# Editing a minibinder against a DUF5615 protein

The target was a DUF5615 domain-containing protein from Alphaproteobacteria.

Target sequence: MPKAATKLYLFLDNNVPDSIGRYLQRQGHSVQRQRFYIPADSPDPVVAMTALQARRILITQDKDFNSQRFQQDRFATLSRISLSGASVTLLPALKEHLALIEFKWSHGLQTKALRMIAFVKVGNVRFKA

Its site comprised a strand from Ser30 to Arg33, a helical turn bearing Arg35, Phe36 and Tyr37, a loop with Ile38, Pro39 and Ser42, and a helix presenting Val46, Met49, Thr50, Gln53 and Ala54. Other loops supplied Arg56 and Arg74.

The starting binder had 63 residues and four helices: SFEEIVKYLKDYYGDEATEEEAKEAAEFQLSLSLSELKELFSPILSNDFFRTLYEMLMEDQAR

Structure prediction before any mutation:
């Protein structure tokens, strides 16, 4: 590895399976789950604000975070990992791409990037420019 | 206080939350500034559990 492995600080929205949280913890990352911080059915802006205040990367399946309001103002600094695909594919897809996500995060810290947005599915990971 | 918040969380979540998870949530909540608390909680005060939690946190800030 060109750099030491970086630890991710993650906030999982309520719809992300617990198995993903457990996997990420086993990889050495810090995981918080939404329902212990705000209601499980909280509106997306509350979820985003909580992740921002916790200074964590939001992990979510919800496409609403692609909308314009989450690309501007205080939310312009919100980092996230957006998972897509059938429920059973989410963990395999994350396992497939986690090393690249860690590298991208580490590189973003070194270059003082505003945030990282990753879109993850089986066979594909993409970062928003 | 930290102990009061942890107890409140554990009483509500029961076996769903480990002791460590309840402590971590309490630490986050107590680390928030007054303005951050108001901002985070104002949209969720319709939920009785979180309204009571907010009142406990506001009381702690006043000490």
């Amino acid at each position: 590895m060109p750099k030491a492995a970086t630890k991710l600080y993650l906030f999982l929205d309520n719809n992300v399976p617990d198995s993903i949280g457990r996997y990420l913890q086993r990889q050495g990352h810090s995981v918080q789950r939404q329902r212990f911080y705000i209601p499980a059915d909280s509106p997306d802006p509350v979820v985003a604000m909580t992740a921002l205040q916790a200074r964590r990367i939001l992990i979510t399946q919800d496409k609403d975070f692609n909308s314009q309001r989450f690309q501007q103002d205080r939310f312009a600094t919100l980092s996230r990992i957006s998972l897509s695909g059938a429920s059973v594919t989410l963990l395999p897809a994350l396992k497939e791409h986690l090393a690249l996500i860690e590298f991208k995060w580490s590189h973003g810290l070194q270059t003082k990037a505003l945030r990282m947005i990753a879109f993850v599915k089986v066979g594909n990971v993409r970062f928003k420019a | 206080s930290f102990e009061e918040i942890v107890k409140y969380l554990k009483d509500y979540y029961g076996d769903e939350a480990t002791e460590e998870e309840a402590k971590e949530a309490a630490e986050f909540q107590l680390s928030l500034s007054l303005s951050e608390l108001k901002e985070l909680f104002s949209p969720i005060l319709s939920n009785d559990f979180f309204r009571t939690l907010y009142e406990m946190l506001m009381e702690d800030q006043a000490r």

Nothing was measured at the bench; every structure and every effect was a computational prediction. Each round edited the incumbent, the best binder so far.

## Helix 2 and its neighbours

Round 1 combined E24N and F50V. Binder Glu24, in helix 2, had touched target Gln32 and paired with Arg56, while binder Phe50, in helix 4, had covered target Tyr37, Ile38 and Pro39. The pair appeared detrimental to predicted binding. No reliable pose emerged; losing the charge, the ring or both may have mattered.

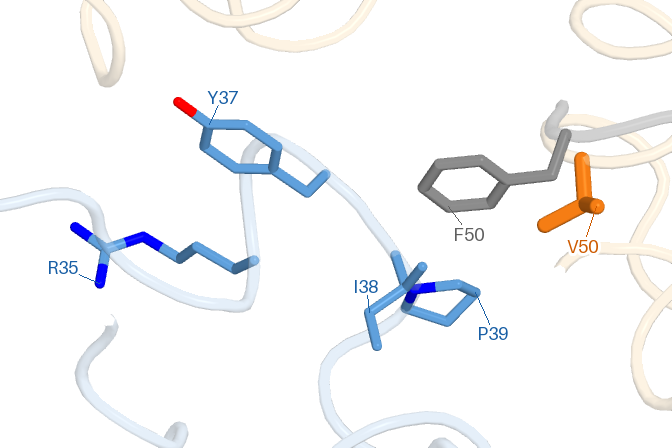
F50V beside target Arg35, Tyr37, Ile38 and Pro39, with the old side chain gray, the new one orange and target residues blue. Throughout, dashed lines are the polar contacts of just the one model drawn; the text follows the consensus of the predictions, so the two can differ.

Round 2 made E16F, A25V and E39D. The binder's loop Glu16 had paired with target Arg35, its Ala25 had touched target Tyr37, and its Glu39, in helix 3, had met target Met49 and Arg74. The set was expected to weaken binding. Its placement was uncertain, and although two salt bridges were at stake, no single edit could be blamed.

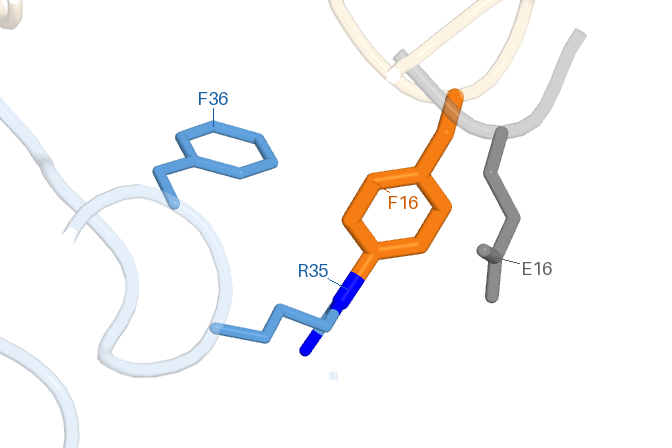
E16F beside target Arg35 and Phe36.

Round 3 tried A25M alone, enlarging the methyl group that faced target Tyr37. Our model estimated that it diminished binding. Without a dependable pose, crowding in this particular background was only a guess.

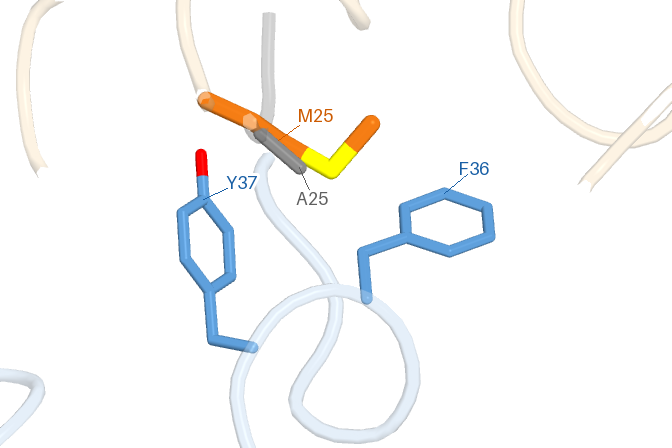
A25M beside target Phe36 and Tyr37.

Round 4 joined E24D and A25Q, facing target Gln32, Arg56 and Tyr37, with I44R, at a loop isoleucine that had rested on target Ile38 and Pro39. These left a far weaker predicted binder, with no settled pose. Placing a charge against that nonpolar patch was one plausible cost.

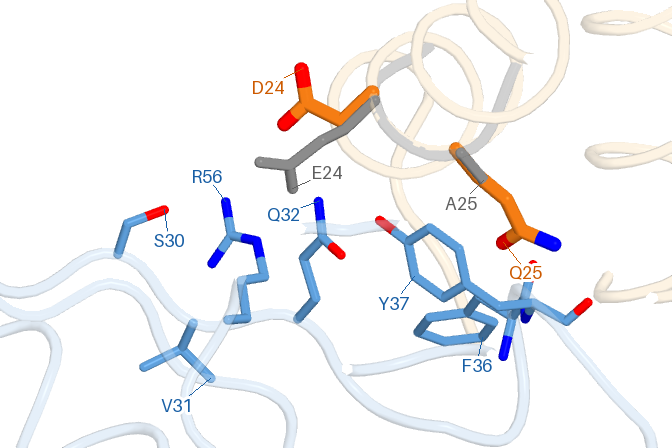
E24D and A25Q, overlaid on the earlier pose, with target Gln32, Phe36, Tyr37 and Arg56.

## Around target Phe36 and Pro39

Round 5 tested Y13R in helix 1, where the tyrosine had lain against target Phe36 and hydrogen-bonded to the backbone of target Arg35. The edit appeared detrimental to modelled binding. The complex was unresolved, but a flexible cation probably suited this arginine-flanked phenylalanine less than a ring did.

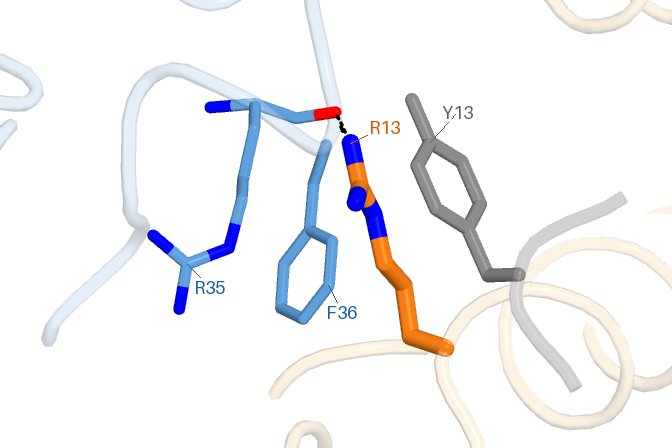
Y13R beside target Arg35 and Phe36.

Round 6 made Y13H, A17I and D60A. The binder's Tyr13 and loop Ala17 had both touched target Phe36; its Asp60, in helix 4, had no lasting partner. The set was expected to improve binding greatly and became the incumbent. Binder His13 and Ile17 both met target Phe36, though the backbone hydrogen bond was gone. Binder Glu24 gained a hydrogen bond to target Gln32, and binder Phe28 left target Thr50. Isoleucine may have covered the target's ring more fully, but no edit was isolated.

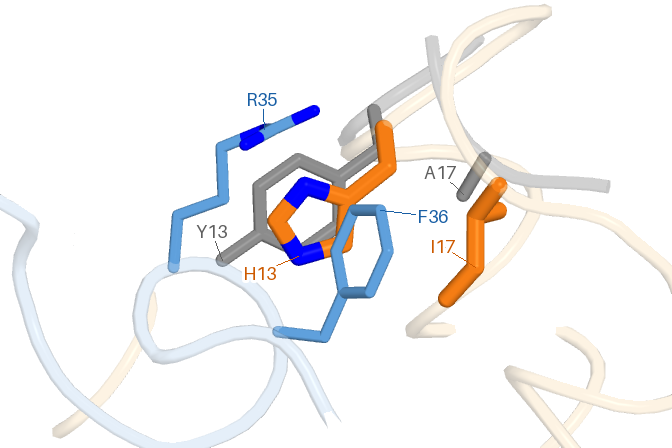
Y13H and A17I beside target Arg35 and Phe36.

Round 7 introduced D48P at a helix 4 position without sustained target contact. Our model estimated that binding hardly changed, and the edit was not kept. Proline found no partner either, and was perhaps tolerated because it sat at the helix's start.

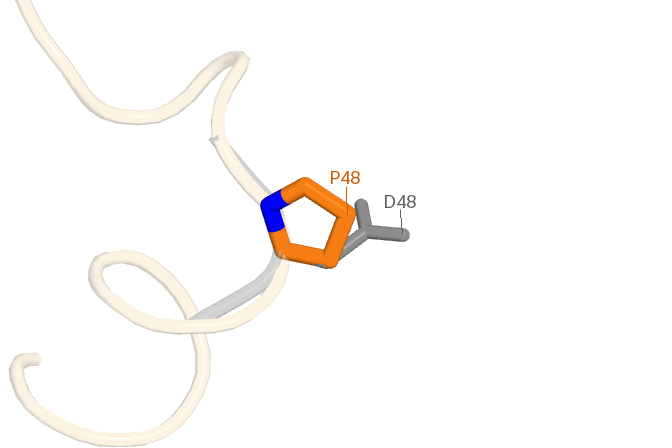
D48P, with no target residue near enough to draw.

Round 8 combined E21I, Q29K and E39K. In helix 2, binder Glu21 had paired with target Arg33 and touched Phe36, while binder Gln29 had grazed target Phe36 and Tyr37. Binder Glu39 had paired with target Arg74. The edits left a much weaker predicted binder that could not be placed reliably. Removing two acids and adding two lysines probably clashed with the site's positive charge.

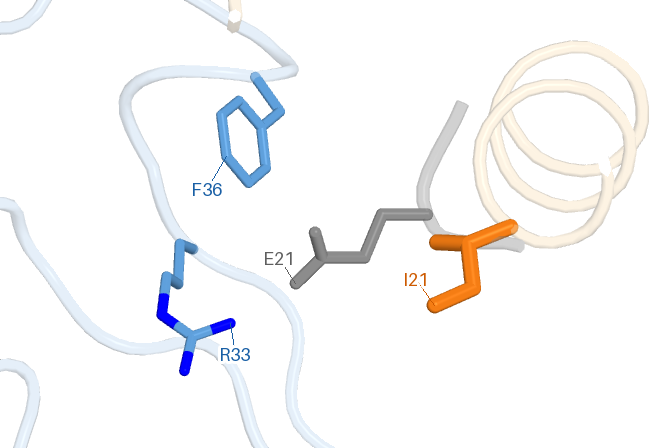
E21I, overlaid on the earlier pose, with target Arg33 and Phe36.

Round 9 paired Q29F, at the fringe of target Phe36 and Tyr37, with I44Y, over target Ile38 and Pro39. Together they appeared strongly detrimental to predicted binding. No trustworthy pose showed whether either new ring fitted.

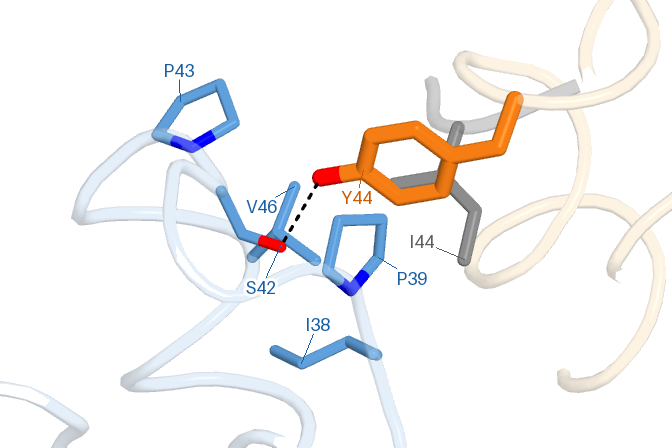
I44Y beside target Ile38, Pro39, Ser42, Pro43 and Val46.

Round 10 shortened three side chains through E24D, F28V and E36D. Binder Glu24 had engaged target Gln32 and Arg56, binder Phe28 had spanned target Tyr37, Gln53 and Ala54, and binder Glu36, in helix 3, had brushed target Gln53. The set was expected to weaken binding greatly. The pose was uncertain, but with charges preserved, lost reach and nonpolar surface seemed likely causes.

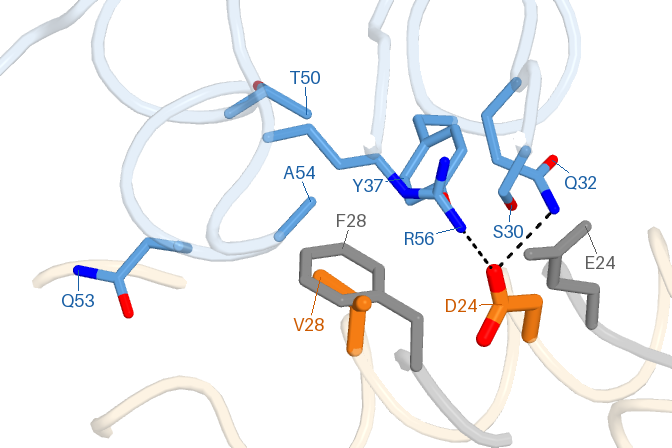
F28V and E24D beside target Gln32, Tyr37, Gln53, Ala54 and Arg56.

Round 11 made H13V, replacing the ring against target Phe36. Our model estimated that it sharply diminished binding, and gave no clear pose. Short, branched valine probably could not supply the flat face of histidine or tyrosine.

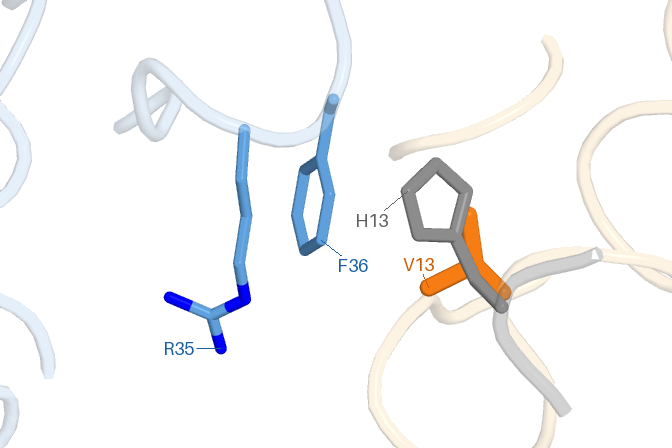
H13V beside target Arg35 and Phe36.

Round 12 tried H13M and E21F at two positions touching target Phe36, the second also paired with target Arg33. They left a far weaker binder in the prediction. New contacts could not be read, but the loss of the histidine ring, the salt bridge or both offered an explanation.

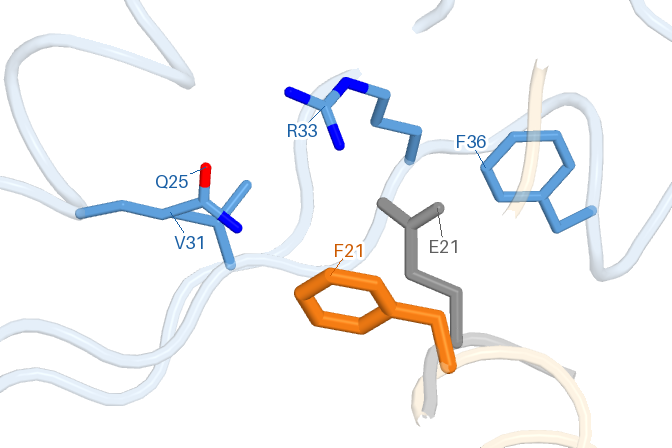
E21F, overlaid on the earlier pose, with target Gln25, Val31, Arg33 and Phe36.

## Target Tyr37, the adjoining helix and the periphery

Round 13 tested Q29F alone, where glutamine had only skimmed target Phe36 and Tyr37. It appeared beneficial to predicted binding and was carried forward. Binder Phe29 settled against target Tyr37, probably burying more aromatic surface, and binder Glu36 gained a backbone hydrogen bond with target Gln53. This implicated I44Y, alone or in combination, in round 9's loss.

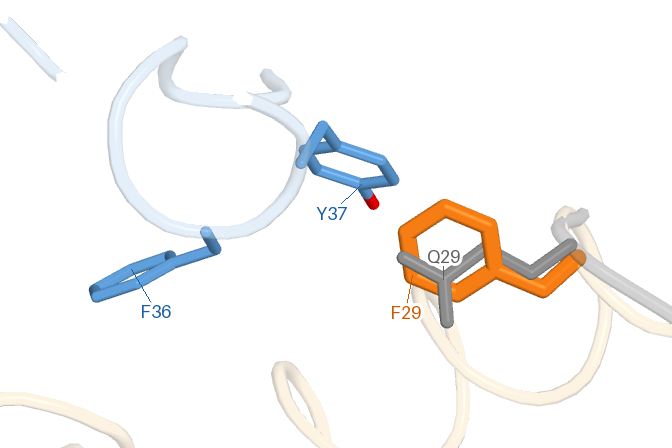
Q29F beside target Phe36 and Tyr37.

Round 14 made Y12H in helix 1, S42K in helix 3 and S46G in the following loop, none at a persistent contact. The set was expected to improve binding and entered the incumbent. The new residues made no lasting contacts either, so the interface did not explain the gain.

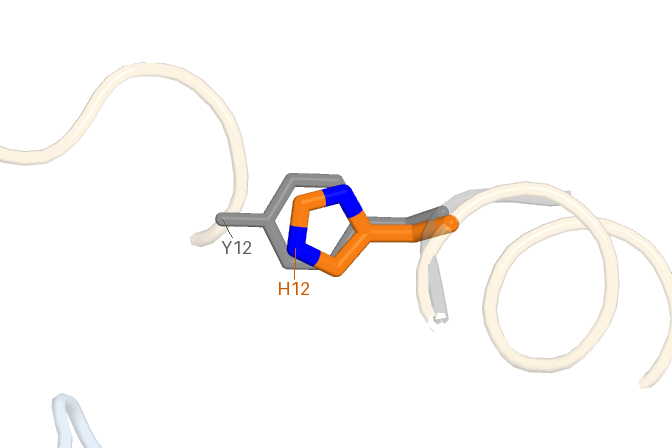
Y12H, with no target residue near enough to draw.

Round 15 tested E39F, where glutamate had lain against target Met49 and formed a salt bridge with target Arg74. Our model estimated that it greatly diminished binding. Phenylalanine still touched both residues, which suggested that packing could not replace the charge pair.

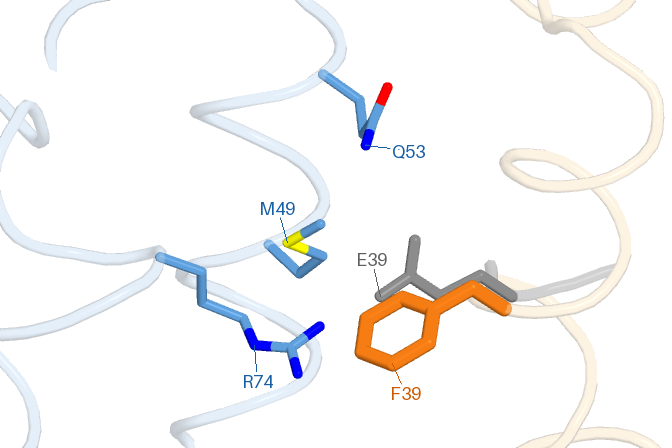
E39F beside target Met49, Gln53 and Arg74.

Round 16 combined A25M, facing target Tyr37, with L40N, at a helix 3 leucine that had touched target Thr50. The pair left a roughly equal predicted binder and was not adopted. Binder Met25 reached target Phe36 and Tyr37, while binder Asn40 touched target Met49 and hydrogen-bonded to Gln53.

Elsewhere, binder His13 bonded to the backbone of target Phe36, and binder Phe28 and Phe41 picked up target Thr50 and Ile38, respectively. Binder Glu21 lost both its partners, however, and binder Glu24 stopped packing against target Gln32. Gains and losses seemed to cancel, and compared with round 3, room for methionine appeared to depend on its surroundings.

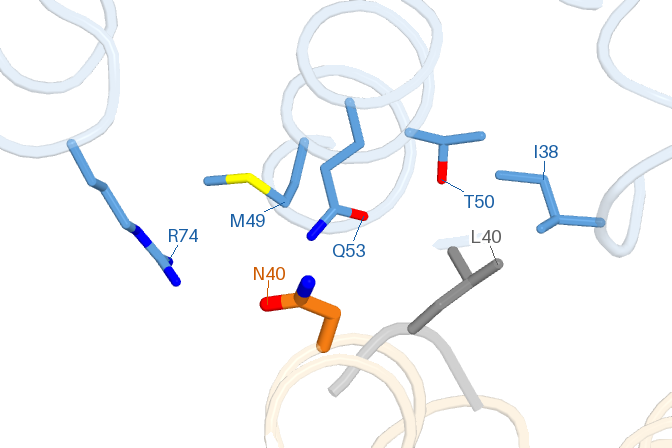
L40N beside target Ile38, Met49, Thr50, Gln53 and Arg74.

Round 17 made Y8E in helix 1 and S31G in helix 2, where neither residue had consistently reached the target. The pair appeared beneficial to computed binding and was kept. Neither replacement formed a stable contact. Extra negative charge might have complemented the arginine-rich site at a distance, but the cause remained open.

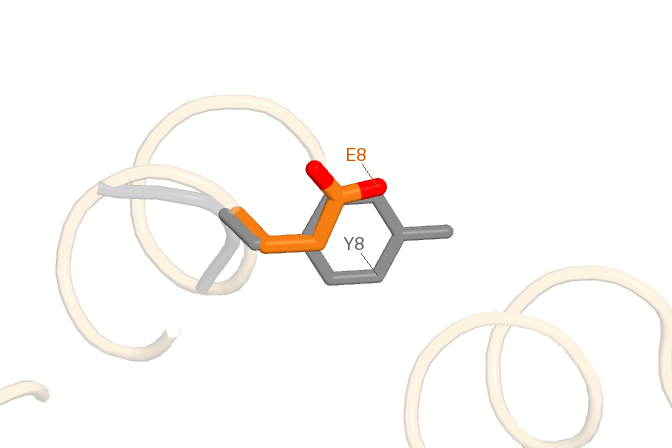
Y8E, with no target residue near enough to draw.

Round 18 tried F28M at the ring spanning target Tyr37, Gln53 and Ala54. It was expected to weaken binding. Methionine kept the same partners, so the broader, stiffer ring probably filled that surface better.

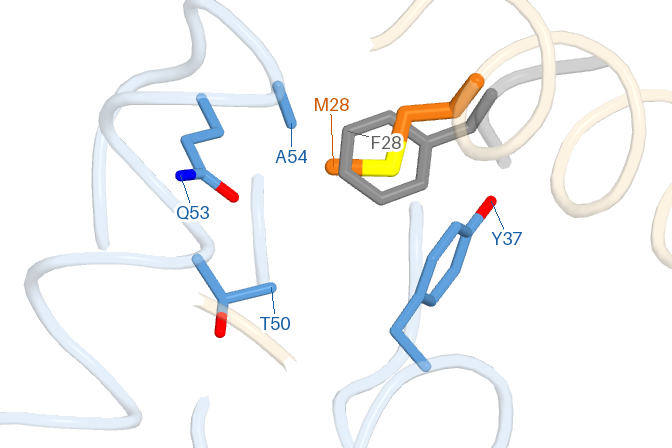
F28M beside target Tyr37, Thr50, Gln53 and Ala54.

Round 19 tested N47M at a loop asparagine resting on target Pro39. Our model estimated that it diminished binding. Methionine kept that contact and binder Leu32 gained one with target Gln53, so contacts did not account for the loss. Asparagine may have better suited the turn into helix 4.

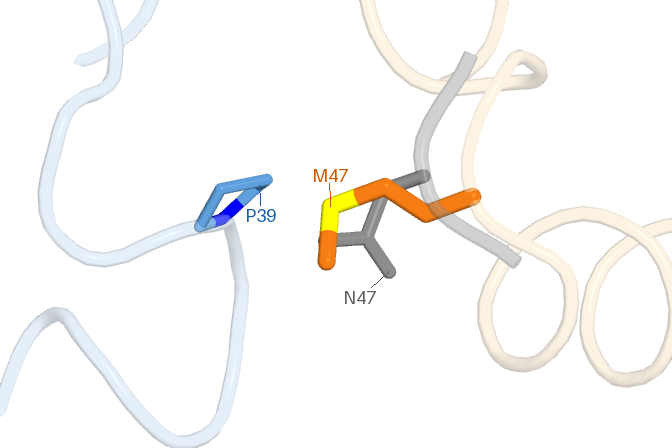
N47M beside target Pro39.

## The whole interface

The best design came from round 17 and carried Y8E, Y12H, Y13H, A17I, Q29F, S31G, S42K, S46G and D60A. It was predicted to bind far better than the start, with a confidently modelled interface.

Final sequence: SFEEIVKELKDHHGDEITEEEAKEAAEFFLGLSLSELKELFKPILGNDFFRTLYEMLMEAQAR

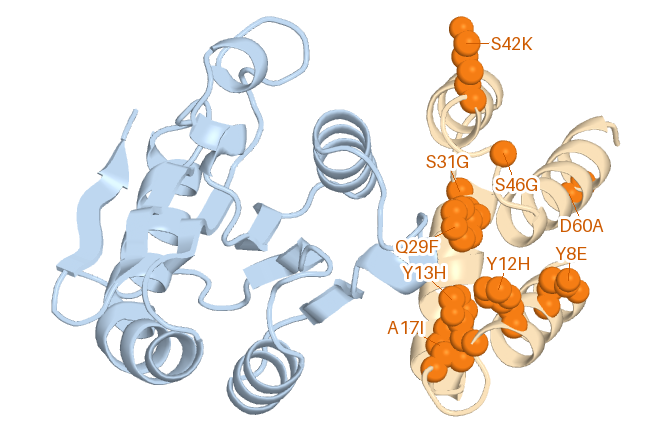
The final complex, with the target pale blue, the binder pale orange and side chains differing from the start as orange spheres.

The predictions favored close cover for the target's two rings. Binder His13 and Ile17 met target Phe36, while a small Ala25 and aromatic Phe28 and Phe29 on the binder surrounded target Tyr37. The binder's Leu40, Pro43, Ile44 and Phe50 extended this nonpolar face over target Thr50, Val46, Ile38 and Pro39, with asparagine preferred to methionine at binder position 47. Around that face, binder glutamates 16, 21, 24 and 39 paired with target Arg35, Arg33, Arg56 and Arg74, respectively, though only Glu39 was tested alone.

Single edits argued against removing the ring at binder position 13 or 28, or the acid at 39. Less directly, the predictions disfavored arginine or tyrosine at 44, shortened interface glutamates and lysines facing the site. Overall, they favored a snug aromatic and aliphatic centre bordered by acids long enough to reach the target's arginines.